# Changing a nanobody against an FHA domain-containing protein, one residue at a time

The target is an FHA domain-containing protein from Geodermatophilaceae.

Target sequence: MDQLTGVLVRGRRPPLGLVVLDTGSTFVLDDDYLLGRDPENDPEVREGRLRPLRLDDNSGTMSRAHLEIRLQGWDVAVVDRGSANGTYVAAPGQQGWSAVVPQQPFVLGAGTQVGIGRRTFTFESPHGRL

Starting nanobody, numbered sequentially along the chain: QVQLVESGGGSVQPGESLRLSCQASGRISNILATAWYRQAPGKQRELVARILASGVTTYGDSAWGRFTISRDNTRNTVYLQMTSLNVEDTAVYYCNGVVILLGSSGPPEFYWGRGTQVTVSS

The two are predicted to dock like this:
Amino acid sequence: MDQLTGVLVRGRRPPLGLVVLDTGSTFVLDDDYLLGRDPENDPEVREGRLRPLRLDDNSGTMSRAHLEIRLQGWDVAVVDRGSANGTYVAAPGQQGWSAVVPQQPFVLGAGTQVGIGRRTFTFESPHGRL
Amino acid sequence: QVQLVESGGGSVQPGESLRLSCQASGRISNILATAWYRQAPGKQRELVARILASGVTTYGDSAWGRFTISRDNTRNTVYLQMTSLNVEDTAVYYCNGVVILLGSSGPPEFYWGRGTQVTVSS
């Protein structure tokens, strides 16, 4: 079961958009997140620097601490934590997917699909294109 | 379907070199990443090297400075050149591929080869 859990420090900034999961569930981006199969034990989550978002993964293709979502100014970026299978992106209207460079921030444009293992999400922004 | 076939494994003495090959075949539209992993008896599988379609490479701690990953786009083949081998490099080496299937618009699919044994002993 996909789940937003962990210690929450109240956000002080306007949300930069939504994460729309492949299941249809949505999460507001008003903080930094760690996505994975089992992110709650990660040191960054326990120290309150990242909010955990656990995604169910029966296939075992997603790492326990797979992907960070970081709010960088007014940008939303993803950072692959050195995951076993990598992180992949497809921009709106793109006919294919590309791999992100591990541990390097990749700024998401509105409508970008992100693949982590067999799970995906889409970044949606109220302002449309970036 | 996609098949990854490793080759080039074998037995060598410490200090020697080997070159592993991973050839991908099947209904492939694009290969987004190819990686080498290894697993020694009693140990967890670990990343050795990865090469992205862009050409960007990443190396695991055990491989840094001694191994080189490269790609031959004309043969759809990825190589791992291993130099200065030591006993701790003994493992089964696996090829991993991240593939967009021909005709697919969905997210990428993940494939593993059967592995090739590398043994380093004096």

Every structure and every change in binding described here is a computed prediction, not a measurement.

## Design 1: Gly106Leu

Gly106Leu is flagged for a large predicted loss of affinity. Gly106, in the binder's CDR3 loop, only grazes target Trp97, and with leucine there the nanobody can no longer be placed reliably on the target. A bulky side chain may disturb how the loop lies, but so faint a contact does not reveal the cause.

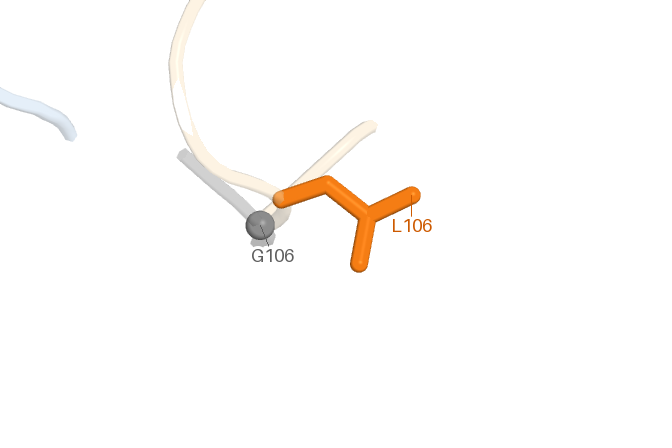
Close-up of Gly106Leu, with the old side chain gray and the new one orange; target residues are blue in close-ups, but none is near enough to be drawn here. Throughout, dashed lines are the polar contacts of just the one model drawn; only those that persist from model to model count as bonds in the text.

## Design 2: Phe110Ser

Under Phe110Ser, the interface is expected to become much weaker than that of the starting nanobody, still the running best. Phe110, in CDR3, rests against target Asn85, Tyr88 and Gly117. The serine variant has no dependable binding position, probably because a small polar side chain cannot replace the ring's broad packing surface.

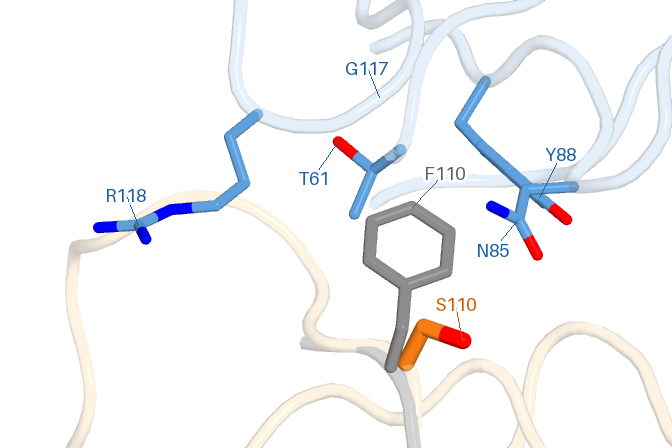
Phe110Ser laid onto the earlier design's pose, with target Thr61, Asn85, Tyr88, Gly117 and Arg118.

## Design 3: Pro107Tyr

The binder is altered by Pro107Tyr, and its predicted grip on the target tightens. Proline at this CDR3 position lies against target Trp97 and Thr120. Tyrosine keeps both partners, reaches target Gly115 and forms a hydrogen bond to the backbone of target Gly117. A ring tipped with a hydroxyl seems well suited to a site that offers both packing surface and exposed backbone.

Contacts shift elsewhere too. Binder Arg50 gains a hydrogen bond to the backbone of target Ser83, binder Asn96 gains one to target Asn85, and binder Phe110 now meets target Thr61, while binder Ile100 leaves target Trp97. Some of the benefit may therefore come from the interface settling differently. Pro107Tyr is carried forward in the new running best.

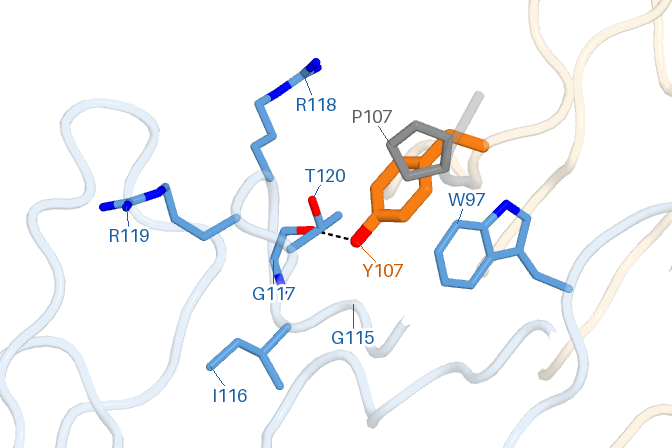
Pro107Tyr, with target Trp97 and the stretch from Gly115 to Thr120.

## Design 4: Thr58Val

The thing to know about Thr58Val is that it strengthens the modelled interaction. Thr58, in CDR2, hardly reaches target Pro102, whereas valine sits against it. The two side chains have similar shapes, but valine carries a methyl in place of the hydroxyl, which likely makes it a better neighbour for the nonpolar proline ring. Thr58Val joins Pro107Tyr in the running best.

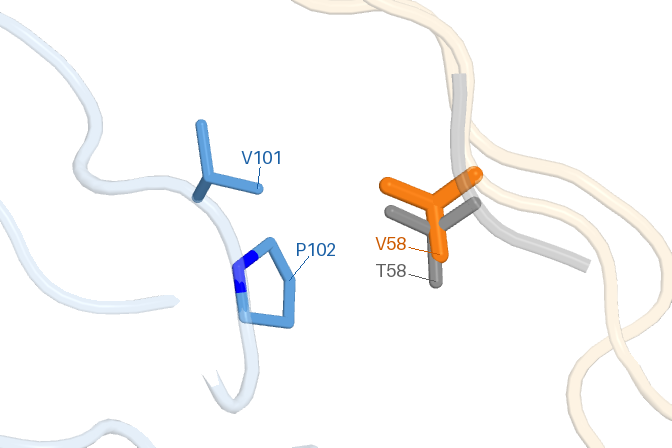
Thr58Val, with target Val101 and Pro102.

## Design 5: Val98Ala

Predicted binding after Val98Ala is greatly improved. This CDR3 residue contacts target Tyr88 both as valine and as alanine. The new contact appears further along the loop, where binder Tyr107 adds a hydrogen bond to the backbone of target Ile116.

Trimming the side chain may let the loop sit more snugly, although the contacts alone do not fully account for so large a gain. It pays to look beyond the changed residue when reading an outcome. The running best now carries Pro107Tyr, Thr58Val and Val98Ala.

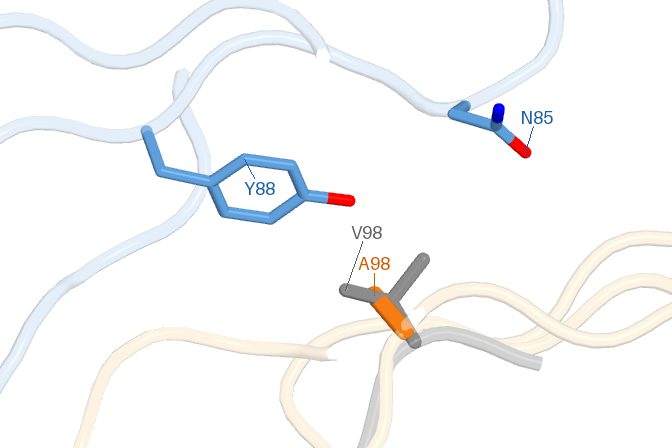
Val98Ala, with target Asn85 and Tyr88.

## Design 6: Tyr107Arg

Tyr107Arg is flagged for a steep fall in computed affinity. The binder's tyrosine lies against target Trp97, Gly115 and Thr120 and hydrogen-bonds to the backbone of target Ile116 and Gly117. Arginine gives up all of this and brings its positive charge near that of target Arg118.

Lost packing and charge repulsion probably both contribute, and a new hydrogen bond from the backbone of binder Gly106 to target Trp97 does not compensate. The running best keeps Tyr107.

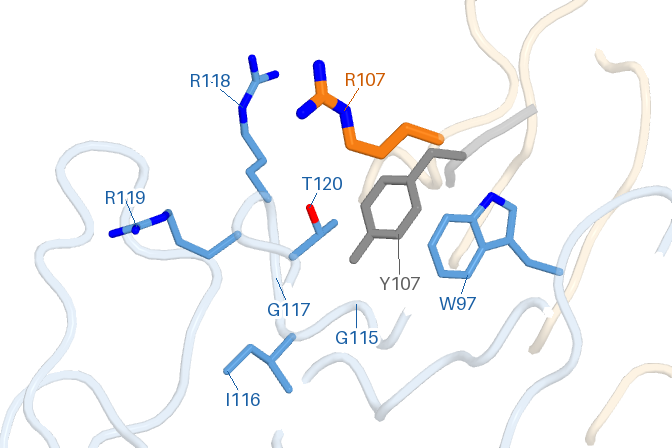
Tyr107Arg, with target Trp97 and residues Gly115 to Thr120, including Arg118.

## Design 7: Phe110Asn

Under Phe110Asn, the interface is predicted to become far weaker. In the running best, Phe110 spans target Thr61, Asn85, Tyr88 and Gly117, but with asparagine no trustworthy arrangement of the complex emerges. An amide could in principle hydrogen-bond to these polar neighbours, yet the result suggests, as with serine, that the site depends more on packing. The change is dropped.

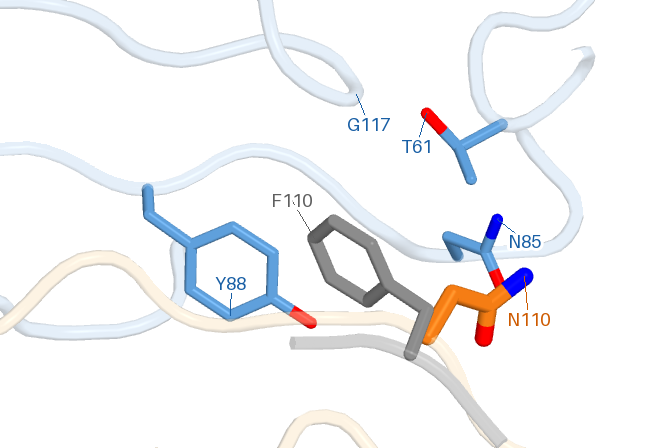
Phe110Asn laid onto the earlier design's pose, with target Thr61, Asn85, Tyr88 and Gly117.

## Design 8: Phe110Thr

The binder is altered by Phe110Thr, and its modelled hold on the target loosens sharply. The ring that covers target Thr61, Asn85, Tyr88 and Gly117 is gone, and the nanobody's placement again becomes uncertain. Threonine has a methyl group that serine lacks, but it is presumably still too short and too polar to fill this space. The running best is unchanged.

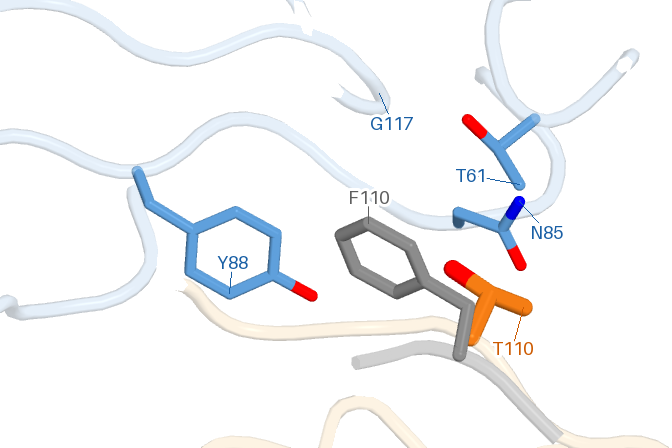
Phe110Thr laid onto the earlier design's pose, with target Thr61, Asn85, Tyr88 and Gly117.

## Design 9: Tyr107Trp

The main point about Tyr107Trp is that it greatly weakens the predicted interaction. Like tyrosine, tryptophan contacts target Trp97 and Gly115 and hydrogen-bonds to the backbone of target Gly117. It also picks up target Tyr88, but loses the contact with target Thr120 and the hydrogen bond to the backbone of target Ile116.

Being aromatic is apparently not enough here, and tyrosine's narrower shape and terminal hydroxyl seem to matter. The lost bond is the one that appears with Val98Ala, which hints at its value without proving it. Tyr107 stays.

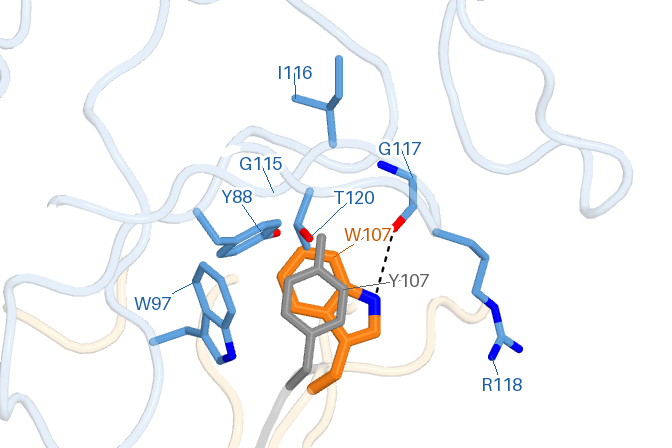
Tyr107Trp, with target Tyr88, Trp97, Gly115 to Arg118, and Thr120.

## Design 10: Phe110Ile

Computed binding after Phe110Ile is much reduced. Isoleucine retains the phenylalanine's contacts with target Thr61 and Asn85 but not those with target Tyr88 and Gly117. Because isoleucine is also hydrophobic, this design helps separate greasiness from shape: the site appears to need the reach and flat face of the ring. The running best keeps Phe110.

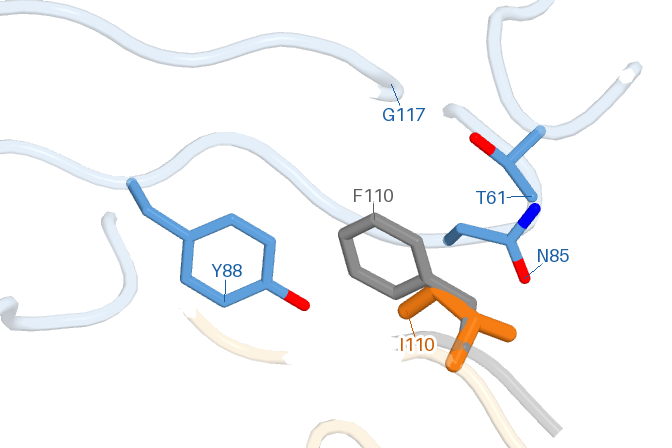
Phe110Ile, with target Thr61, Asn85, Tyr88 and Gly117.

## Design 11: Leu32Phe

Leu32Phe is flagged for a large drop in expected affinity. Leu32, in CDR1, nestles against target Tyr88 and Trp97, while the phenylalanine variant yields no convincing bound structure. Aromatic neighbours do not always welcome another ring, and the larger, more rigid side chain may not fit where leucine does. The change is not kept.

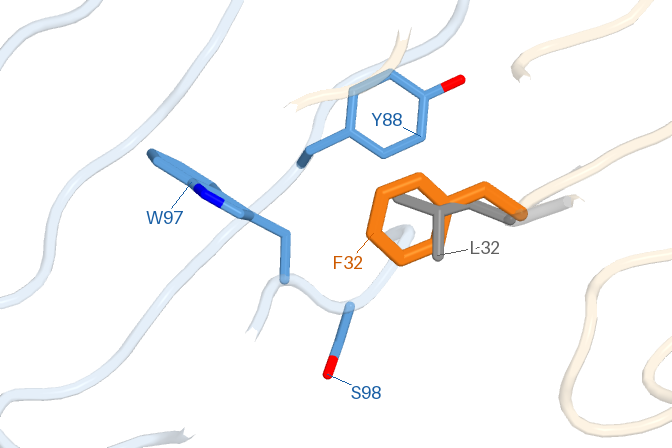
Leu32Phe, with target Tyr88, Trp97 and Ser98.

## Design 12: Gly106Thr

Under Gly106Thr, the interface is predicted to stay about as strong as in the running best. The binder's glycine brushes target Trp97, whereas threonine leans on target Gly96, with no clear benefit.

The position evidently does not require glycine. Threonine may be tolerated because it is smaller and more polar than leucine, though leucine is tested only in the starting nanobody, so the comparison is loose. The running best retains Gly106.

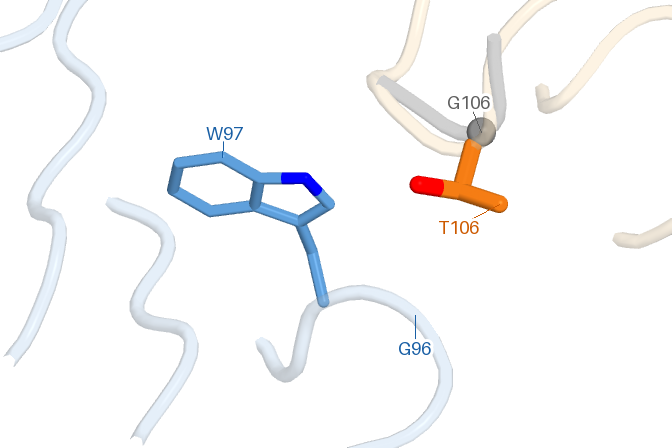
Gly106Thr, with target Gly96 and Trp97.

## Design 13: Ala33Pro

The binder is altered by Ala33Pro, and its predicted grip becomes far looser. Ala33, in CDR1, makes only glancing contact with target Tyr88, and with proline the binding position is no longer well defined. Proline restricts the backbone and removes its amide hydrogen, so it may distort the local fold or displace neighbouring binder Leu32. Ala33 is retained.

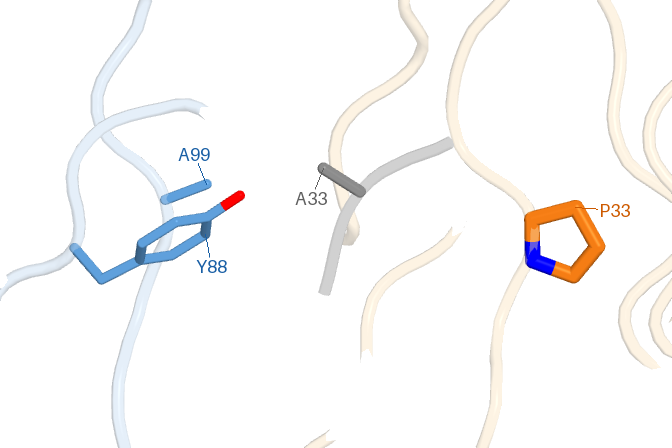
Ala33Pro laid onto the earlier design's pose, with target Tyr88 and Ala99.

## Design 14: Leu52Lys

The thing to know about Leu52Lys is that it severely weakens the computed interaction. Leu52, in CDR2, covers target Ala99 and Val101. Lysine still touches target Ala99 and adds a hydrogen bond to its backbone, but loses target Val101. That bond probably cannot repay the lost packing and the cost of drawing a charged group out of water beside a nonpolar patch. The running best keeps Leu52.

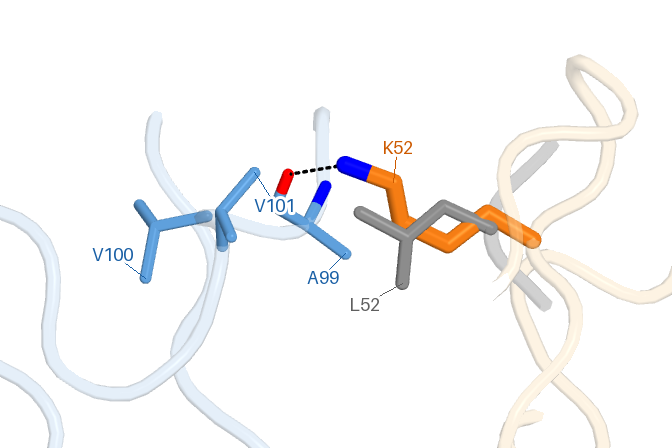
Leu52Lys, with target Ala99, Val100 and Val101.

## Design 15: Leu32Trp

Predicted binding after Leu32Trp is greatly reduced. Where the binder's leucine fits against target Tyr88 and Trp97, tryptophan leaves the nanobody without a reliable placement. Together with the phenylalanine result, this suggests there is too little room for a large ring. The change is dropped.

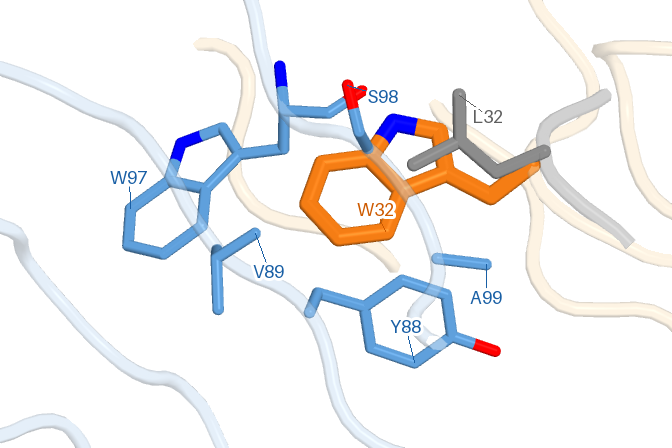
Leu32Trp laid onto the earlier design's pose, with target Tyr88, Val89, Trp97, Ser98 and Ala99.

## The overall best design

Design 5, carrying Thr58Val, Val98Ala and Pro107Tyr, is the best overall. It is predicted to bind far better than the starting nanobody, and its interface is modelled with confidence.

Final sequence: QVQLVESGGGSVQPGESLRLSCQASGRISNILATAWYRQAPGKQRELVARILASGVTVYGDSAWGRFTISRDNTRNTVYLQMTSLNVEDTAVYYCNGAVILLGSSGYPEFYWGRGTQVTVSS

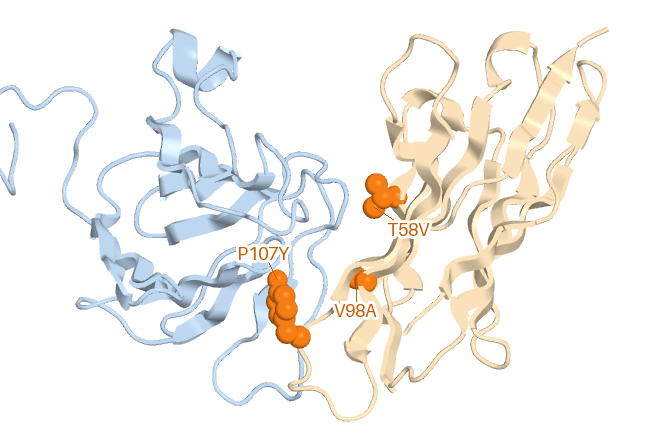
The whole final complex, with the target pale blue, the binder pale orange and the side chains changed by Thr58Val, Val98Ala and Pro107Tyr as orange spheres.

## What this target wants from a binder

The predictions favor specific aromatic residues in CDR3. Tyrosine at binder position 107 combines packing against target Trp97, Gly115 and Thr120 with hydrogen bonds to the target backbone at Ile116 and Gly117. Phenylalanine at 110 covers target Thr61, Asn85, Tyr88 and Gly117, and every replacement tried fares far worse.

Around these rings, they favor modest nonpolar side chains: binder Leu32 and the small Ala98 against target Tyr88, binder Leu52 against target Ala99 and Val101, and binder Val58 against target Pro102.

In the final model, binder Tyr37 and Arg50 also hydrogen-bond to the backbone of target Ser83 and Ala84, binder Asn96 bonds to target Asn85, and binder Glu109 forms a salt bridge with target Arg118. Binder Val56 and Pro108 add packing on target Val101 and Tyr88, respectively. None of these binder positions is varied, so their individual worth is untested.

On the binder, the predictions disfavor large rings at 32, proline at 33, lysine at 52, leucine at 106, arginine or tryptophan at 107, and small polar or branched side chains at 110. Overall, they favor a close match in shape and polarity over added bulk.